# Minibinder design against a phage tail assembly chaperone

The binder covered a largely helical surface of the phage tail assembly chaperone protein (E, or 41 or 14) from Insolitispirillum peregrinum, where exposed hydrophobic side chains lay beside a loop and several polar groups. All structures and effects described here came from structure prediction, and no binding was measured.

Target sequence: MNDDSSQAMSSADPSLYAVSLGSPVHLNGATYHTLHLRPPTVGDQLDAVKPGMSNAEAELALITRLTGVPLEVIRQLLLTDYHRLQEILLGFFSRTPGTSAGT

Starting binder, 83 residues: SDRRRLEEALRVLRRLRRENPDAFDEVVKEMERMVDRIPEDPEPFERLMRKLDELKRENPEDRHEIFMVWLVIRVAYPRAAAR

This is the structural model for those sequences.
């Protein structure tokens, strides 16, 4: 059985969209060693960044949506690991026009 | 570079000010002050971050661009100021 969403999200350049956690997160019998952010679609931004949210709440909602892990995993991250997720997210918005994920 | 990213964020804010000058005028001024005075005083940065939350709440149709600007500043300012 293939995880089609995992294969599609990682095929371009997994190292550009991944954070190897300095402190793995344990939740409900699972251990998370690496988080992957997929590039956001317009729909992802529309769904995650809602009226009335603070900007910090919107950031968490978007990261949760793009990693596909429970929010509680994100809440347990070391700040240095979280900062790396923020930098990846910023890269999606600061790239040259033409593509959202790279060239 | 972090400075180029801040300049891109400022261009977005200037466009939003053109579209809604009453709401965004002070935020553009505060952003310009922050960029011009890195790293002498962090207070303009802190005020700007609070103002961007207020603007997002008050201007929900611009929330995505306000969020993008906030994110750029949140990540790029501390790195630019550390020089």
């Amino acid at each position: 059985m293939n995880d089609d969403s995992s294969q599609a999200m990682s095929s371009a350049d997994p190292s550009l969209y991944a954070v190897s956690l300095g402190s793995p997160v344990h939740l409900n019998g699972a251990t998370y060693h690496t988080l992957h952010l997929r590039p956001p679609t317009v729909g992802d931004q529309l769904d995650a960044v809602k009226p009335g949210m603070s900007n910090a709440e919107a950031e968490l909602a978007l990261i949760t949506r793009l990693t596909g892990v429970p929010l509680e995993v994100i809440r347990q991250l070391l700040l240095t690991d979280y900062h790396r997720l923020q930098e990846i997210l910023l890269g999606f918005f600061s790239r040259t026009p033409g593509t959202s994920a790279g060239t | 570079s972090d400075r180029r990213r801040l300049e891109e964020a400022l261009r977005v804010l200037r466009r939003l000010r053109r579209e809604n000058p009453d709401a965004f005028d002070e935020v553009v001024k505060e952003m310009e002050r922050m960029v011009d005075r890195i790293p002498e005083d962090p207070e303009p940065f802190e005020r700007l971050m609070r103002k961007l939350d207020e603007l997002k709440r008050e201007n929900p149709e611009d929330r995505h661009e306000i969020f993008m600007v906030w994110l750029v500043i949140r990540v790029a300012y501390p790195r630019a100021a550390a020089r």

Most starting contacts came from the binder's fourth helix, which ran from target Val49 and Asn55 across to target Leu90 and Phe93, with support from the first and third helices. Every change below was made in the binder and compared with the parent, the best design up to that point.

## 1. Asp53Leu

Asp53Leu was predicted to destabilize the complex severely. In the parent, this third-helix aspartate lay against target Ser54 and Asn55 and hydrogen-bonded to Asn55, including its backbone. The variant could not be placed reliably on the target. Leucine is similar in size but has no polar side-chain atoms, so losing those bonds was the likely cause.

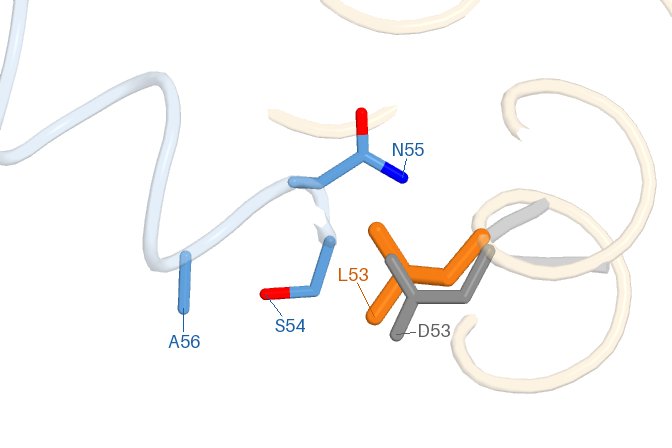
Asp53Leu laid onto the parent's pose near target Ser54, Asn55 and Ala56, with the old side chain gray, the new one orange and target residues blue. Only one of the repeated predictions is pictured each time, with dashes for its possible hydrogen bonds; the text follows the consensus of the predictions, so the two can differ.

## 2. Arg63Tyr + Arg79Ala

Arg63Tyr + Arg79Ala was far inferior by the score. Binder Arg63 had hydrogen-bonded to the backbone of target Val49 and rested on Val49 and Pro51, while binder Arg79 had formed a salt bridge with target Glu87. No dependable binding mode emerged. Both changes removed a long, positively charged hydrogen-bond donor, and either could have been responsible.

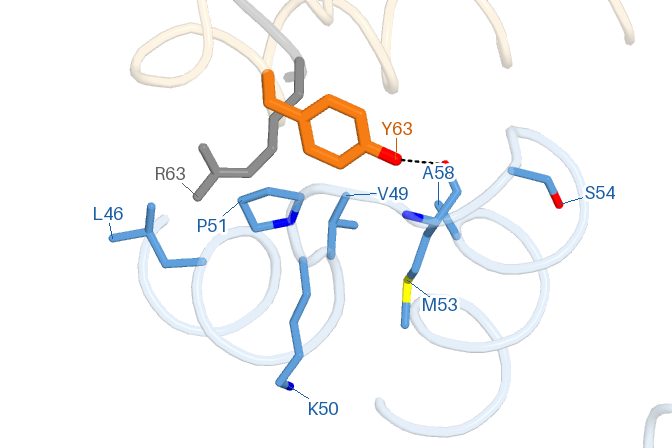
Arg63Tyr beside target Val49, Lys50, Pro51 and Met53.

## 3. Leu52Ser + His64Tyr

With Leu52Ser + His64Tyr, the modelled interface deteriorated sharply. Binder Leu52 had only grazed target Asn55, whereas His64 had sat against target Gln45, Leu46 and Val49. The variant's placement was uncertain. Tyrosine may have been too bulky there, or serine may have deprived the third helix of hydrophobic support.

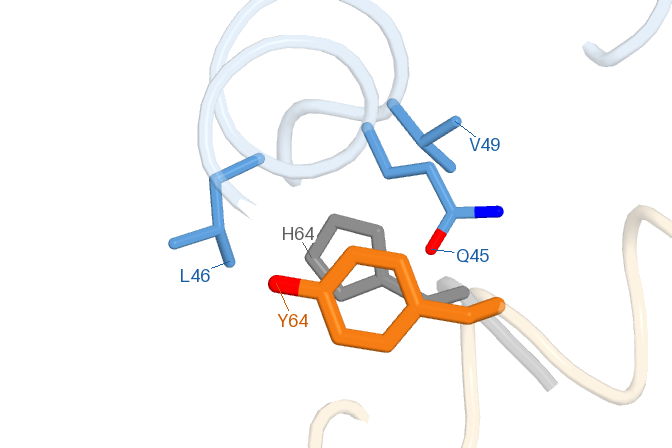
His64Tyr next to target Gln45, Leu46 and Val49.

## 4. Trp70Leu + Arg74Gln

Trp70Leu + Arg74Gln was expected to be a weaker binder. The broad ring of binder Trp70 had covered target Asn55, Ala56 and Glu59, and Arg74 had just reached target Gln86. No convincing pose was found. Leucine probably covered too little of this surface, although the lost charge at binder position 74 could also have mattered.

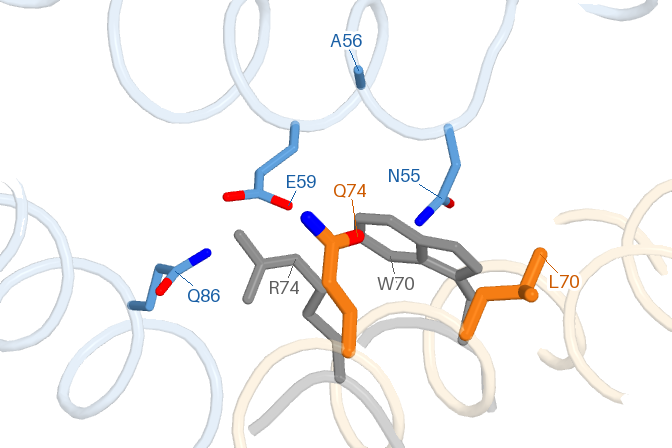
Trp70Leu + Arg74Gln with target Asn55, Ala56, Glu59 and Gln86.

## 5. Ile66Met + Phe67Met

Ile66Met + Phe67Met was inferior by the score. Binder Ile66 had been peripheral, brushing target Asn55, but Phe67 had nestled among target Val49, Asn55, Ala58, Glu59 and Leu62. The variant's position on the target was unresolved. A flexible methionine plausibly filled this site less well than a rigid ring, though neither change was tested alone.

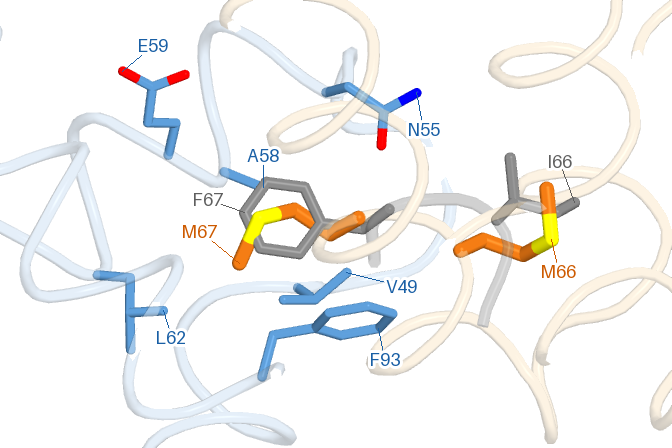
Ile66Met + Phe67Met near target Val49, Asn55, Ala58, Glu59 and Leu62.

## 6. His64Asn + Arg79Lys

His64Asn + Arg79Lys was predicted to stabilize the complex. The smaller Asn64 touched target Gln45 but gave up Leu46 and Val49, and binder Lys79 kept the salt bridge to target Glu87. In the first helix, Arg5 also paired with Glu87 and Glu8 met target Ser94, while binder Asp53 stopped packing against target Asn55. The first-helix gains may have helped, but the contacts offered no clear explanation. This design became the parent.

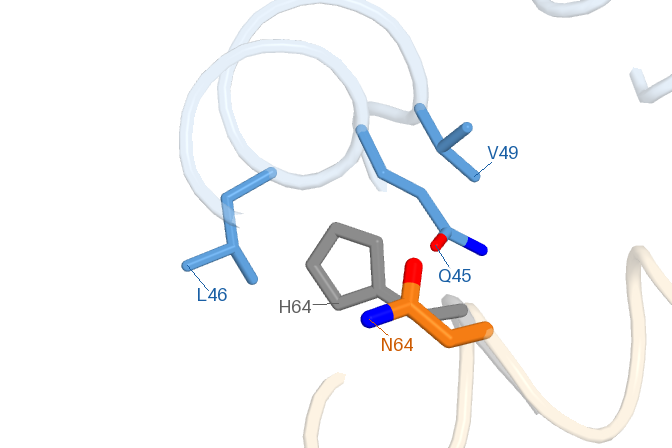
His64Asn beside target Gln45, Leu46 and Val49.

## 7. Leu71Phe

The modelled interface improved with Leu71Phe. Leucine had contacted target Leu89, Leu90 and Phe93; phenylalanine kept all three and also reached Glu59 and Gln86. The larger ring probably filled this hydrophobic site more completely. Binder Asp53 settled back against target Asn55, although the first helix's new contacts were lost, as was one between binder Val75 and target Glu87. Phe71 was carried forward.

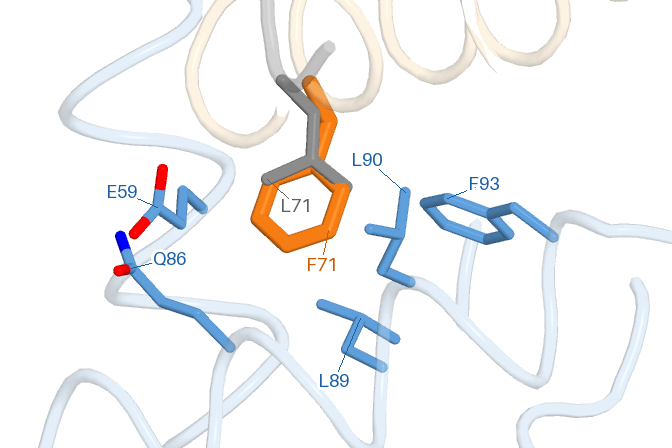
Leu71Phe among target Glu59, Gln86, Leu89, Leu90 and Phe93.

## 8. Arg4Val

Arg4Val was predicted to destabilize the complex. Neither side chain at this first-helix position made lasting contact with the target, so the contacts did not explain the result. Valine favors helices less than arginine does, which may have affected the binder itself.

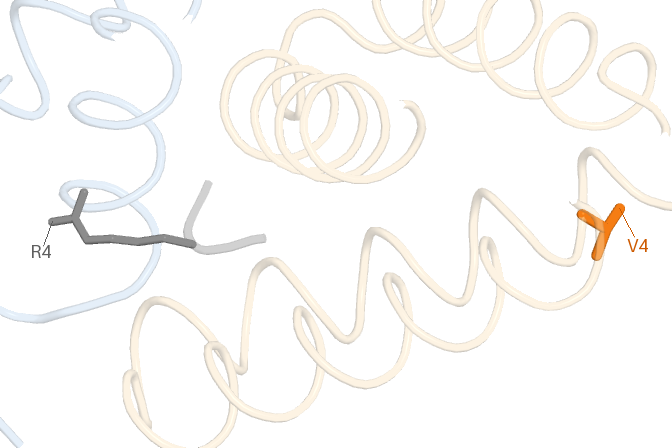
Arg4Val with the old binder laid onto the new pose and no target residue close enough to draw.

## 9. Met49Glu + Lys79Ala

Met49Glu + Lys79Ala was expected to be a much weaker binder. Binder position 49 made no persistent target contact before or after, while alanine at 79 lost the salt bridge to target Glu87. The first helix gained contacts with target Glu87, Phe93 and Ser94, but binder Asp53 and Val75 lost packing against target Asn55 and Leu90, respectively. Either the missing bridge or a new charge disturbing the binder's fold could have been to blame.

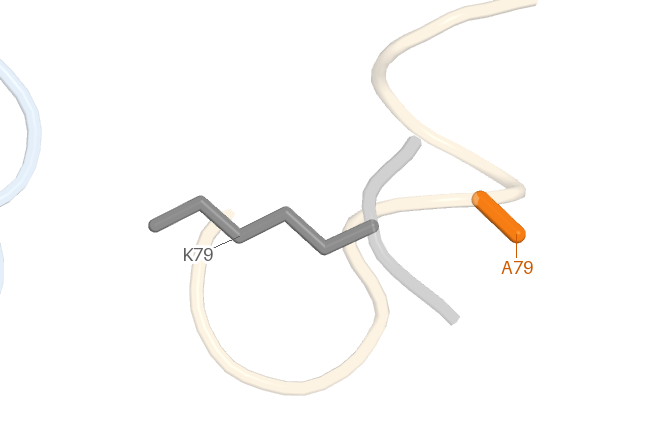
Lys79Ala with the old binder laid onto the new pose and no target residue within drawing range.

## 10. Pro78Thr + Ala82Leu

Pro78Thr + Ala82Leu was superior by the score. Neither original residue had engaged the target consistently. Thr78 now lay against target Leu79, His83 and Gln86, hydrogen-bonding to Gln86, and Leu82 covered target Leu79, Thr80 and His83. Binder Lys79 moved from target Glu87 to His83, and binder Arg5 paired with Glu87. Contacts with target Ser54 and Gln45 were lost.

The pair extended the interface along the end of the fourth helix, and removing proline may also have steadied that helix. Their separate contributions were unknown, and both entered the parent.

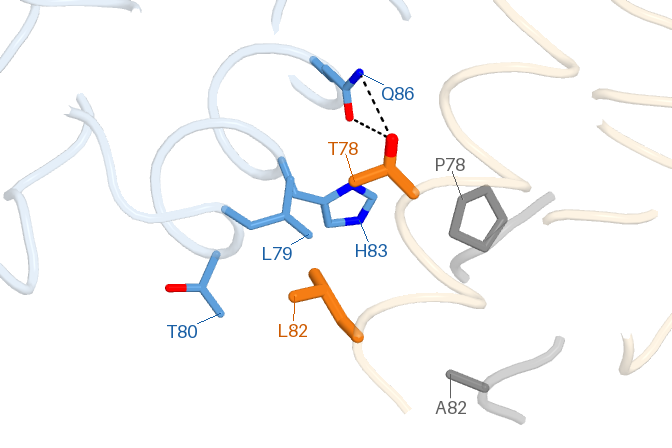
Pro78Thr + Ala82Leu against target Leu79, Thr80, His83 and Gln86, with the old binder laid onto the new pose.

## 11. Lys79Tyr

Lys79Tyr made the modelled interface deteriorate markedly. Tyrosine kept lysine's contact with target His83 and added a hydrogen bond to it, and binder Asn64 regained target Gln45. However, binder Thr78 lost its contact with His83 and its hydrogen bond to target Gln86, and a salt bridge the parent made between binder Arg74 and target Glu59 disappeared. The ring may have crowded its neighbors, and it removed a positive charge near target Glu87.

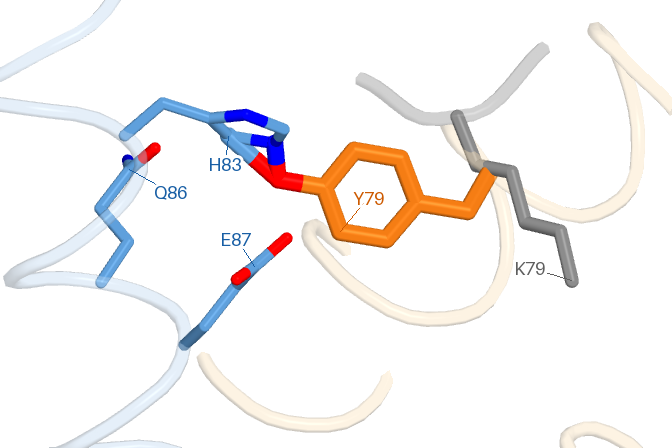
Lys79Tyr near target His83, Gln86 and Glu87, with the old binder laid onto the new pose.

## 12. Phe71Leu

Phe71Leu was expected to be a weaker binder. Leucine still touched target Glu59, Leu89 and Leu90 but fell short of Gln86 and Phe93. Binder Thr78 also let go of Gln86 and Arg74 lost its salt bridge, despite added contacts with target Gln45, Ser54 and Glu87. This reversal supported design 7: in both backgrounds, the ring appeared to fit better.

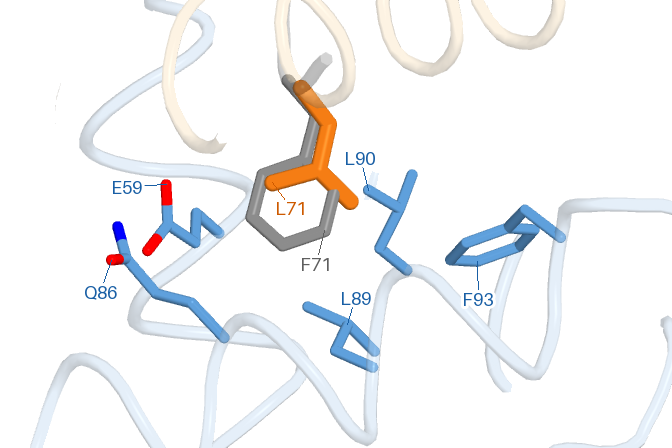
Phe71Leu with target Glu59, Gln86, Leu89, Leu90 and Phe93.

## 13. Arg5His + Met68Gln

Arg5His + Met68Gln was about level with the parent by the score. Binder His5 stayed on target Leu90 and traded the Glu87 salt bridge for a hydrogen bond to target Ser94. Binder Gln68 kept methionine's contact with target Phe93 and hydrogen-bonded to Gln45, while Arg74 lost its bridge to target Glu59. Gains and losses may have cancelled, and the parent was retained.

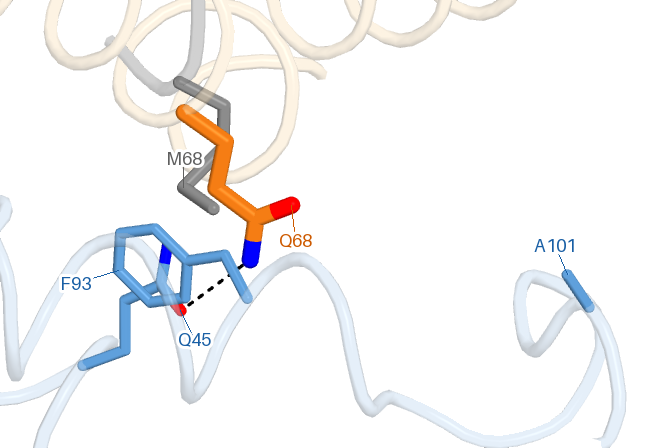
Met68Gln near target Gln45 and Phe93.

## 14. Asp53Glu + Lys79Glu

Asp53Glu + Lys79Glu was predicted to destabilize the complex greatly, and the binder adopted a different pose. Binder position 53 left target Asn55 for Leu90 and Ser94, while position 79 left target His83 and only skimmed Gln45. The longer glutamate may have been unable to reproduce aspartate's hydrogen bonds, and a negative charge at binder position 79 may have repelled target Glu87. The two effects could not be separated.

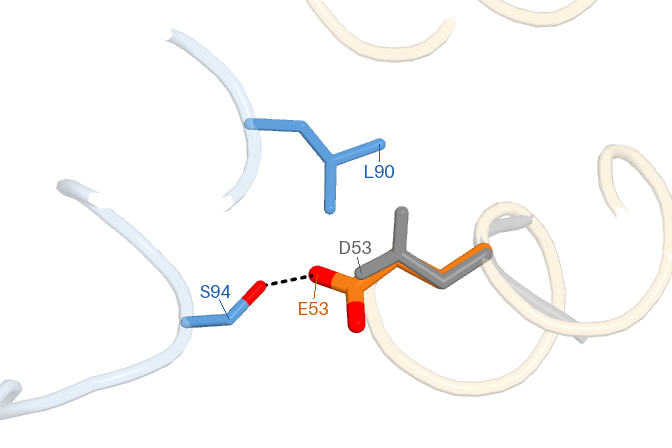
Asp53Glu near target Leu90 and Ser94, with the old binder laid onto the new pose.

## 15. Arg15Tyr + Ala81Ser

Arg15Tyr + Ala81Ser was inferior by the score. Binder Arg15 had made only glancing contact with target Thr103, as had Ala81 with target Leu79. Neither replacement held a contact, though binder Asn64 regained target Gln45. Such small differences did not account for the decline.

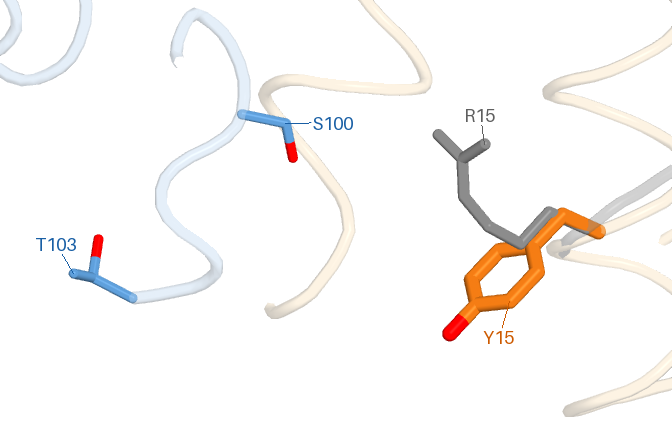
Arg15Tyr near target Ser100 and Thr103.

## 16. Arg5His + Arg74His

Arg5His + Arg74His was expected to be a stronger binder. Binder His5 again rested on target Leu90 and bonded to Ser94 in place of Glu87. His74 exchanged arginine's salt bridge for hydrogen bonds to both target Glu59 and Gln86, while binder Phe67 lost a contact with target Phe93. The compact imidazole may have suited the gap between those two polar residues. Design 13 hinted that His74 mattered, but His5 had a different partner there, so neither change was isolated. Both were kept.

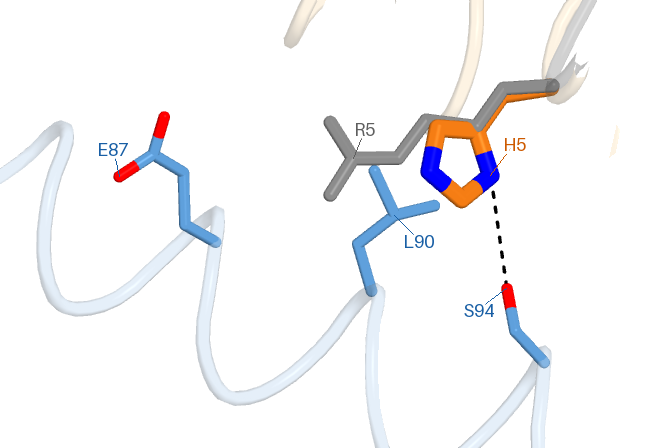
Arg5His beside target Glu87, Leu90 and Ser94.

## 17. Arg11Phe + Ile66Gly

The modelled interface deteriorated substantially with Arg11Phe + Ile66Gly. Binder Phe11 reached target Ser94, where arginine had made no regular contact, and Gly66 remained at the edge of target Asn55. Binder Asn64, Phe67 and Val72 gained contacts with target Gln45, Phe93 and Leu90, respectively, so contact loss was no explanation. Glycine may have loosened the main binding helix, or phenylalanine may have sat poorly on a polar surface.

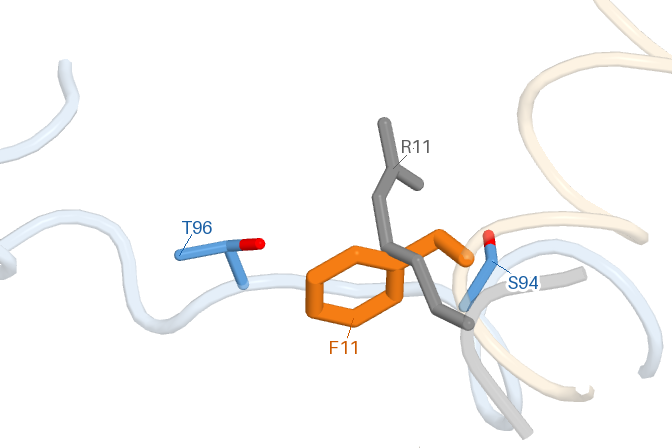
Arg11Phe near target Ser94 and Thr96, with the old binder laid onto the new pose.

## What the predictions favor

Design 16 was the best overall, far superior to the start by the score and with a confidently predicted interface. It carried Arg5His + His64Asn + Leu71Phe + Arg74His + Pro78Thr + Arg79Lys + Ala82Leu.

Final binder: SDRRHLEEALRVLRRLRRENPDAFDEVVKEMERMVDRIPEDPEPFERLMRKLDELKRENPEDRNEIFMVWFVIHVAYTKAALR

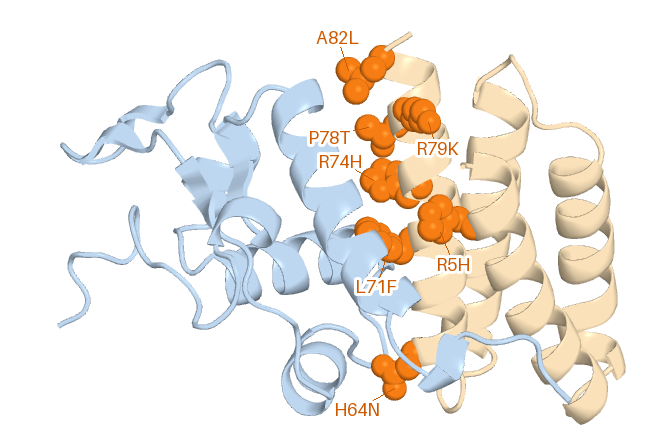
The final complex, with the target pale blue, the binder pale orange and side chains that differ from the start as orange spheres.

The predictions favored an aromatic center on the binder's fourth helix: Phe67 by target Val49 and Leu62, Trp70 over target Asn55 and Ala56, and, with the clearest evidence, Phe71 against target Leu89, Leu90 and Phe93. Around it they favored polar partners: binder Asp53 for target Asn55, Lys56 and Arg63 for the target loop's backbone, His74 for target Glu59 and Gln86, and His5 for target Ser94. At the helix end, binder Thr78 and Leu82 supplied a hydrogen bond and hydrophobic cover around target Leu79, His83 and Gln86.

Designs fared poorly when they replaced binder Asp53, shrank the central aromatics or removed the positive charge at binder position 79. Tyrosine at binder position 63 or 64 and glycine at 66 also warranted caution, though each was seen only in a pair. Added contacts were not favored when they came at the expense of the hydrogen bonds to target Asn55 or Gln86.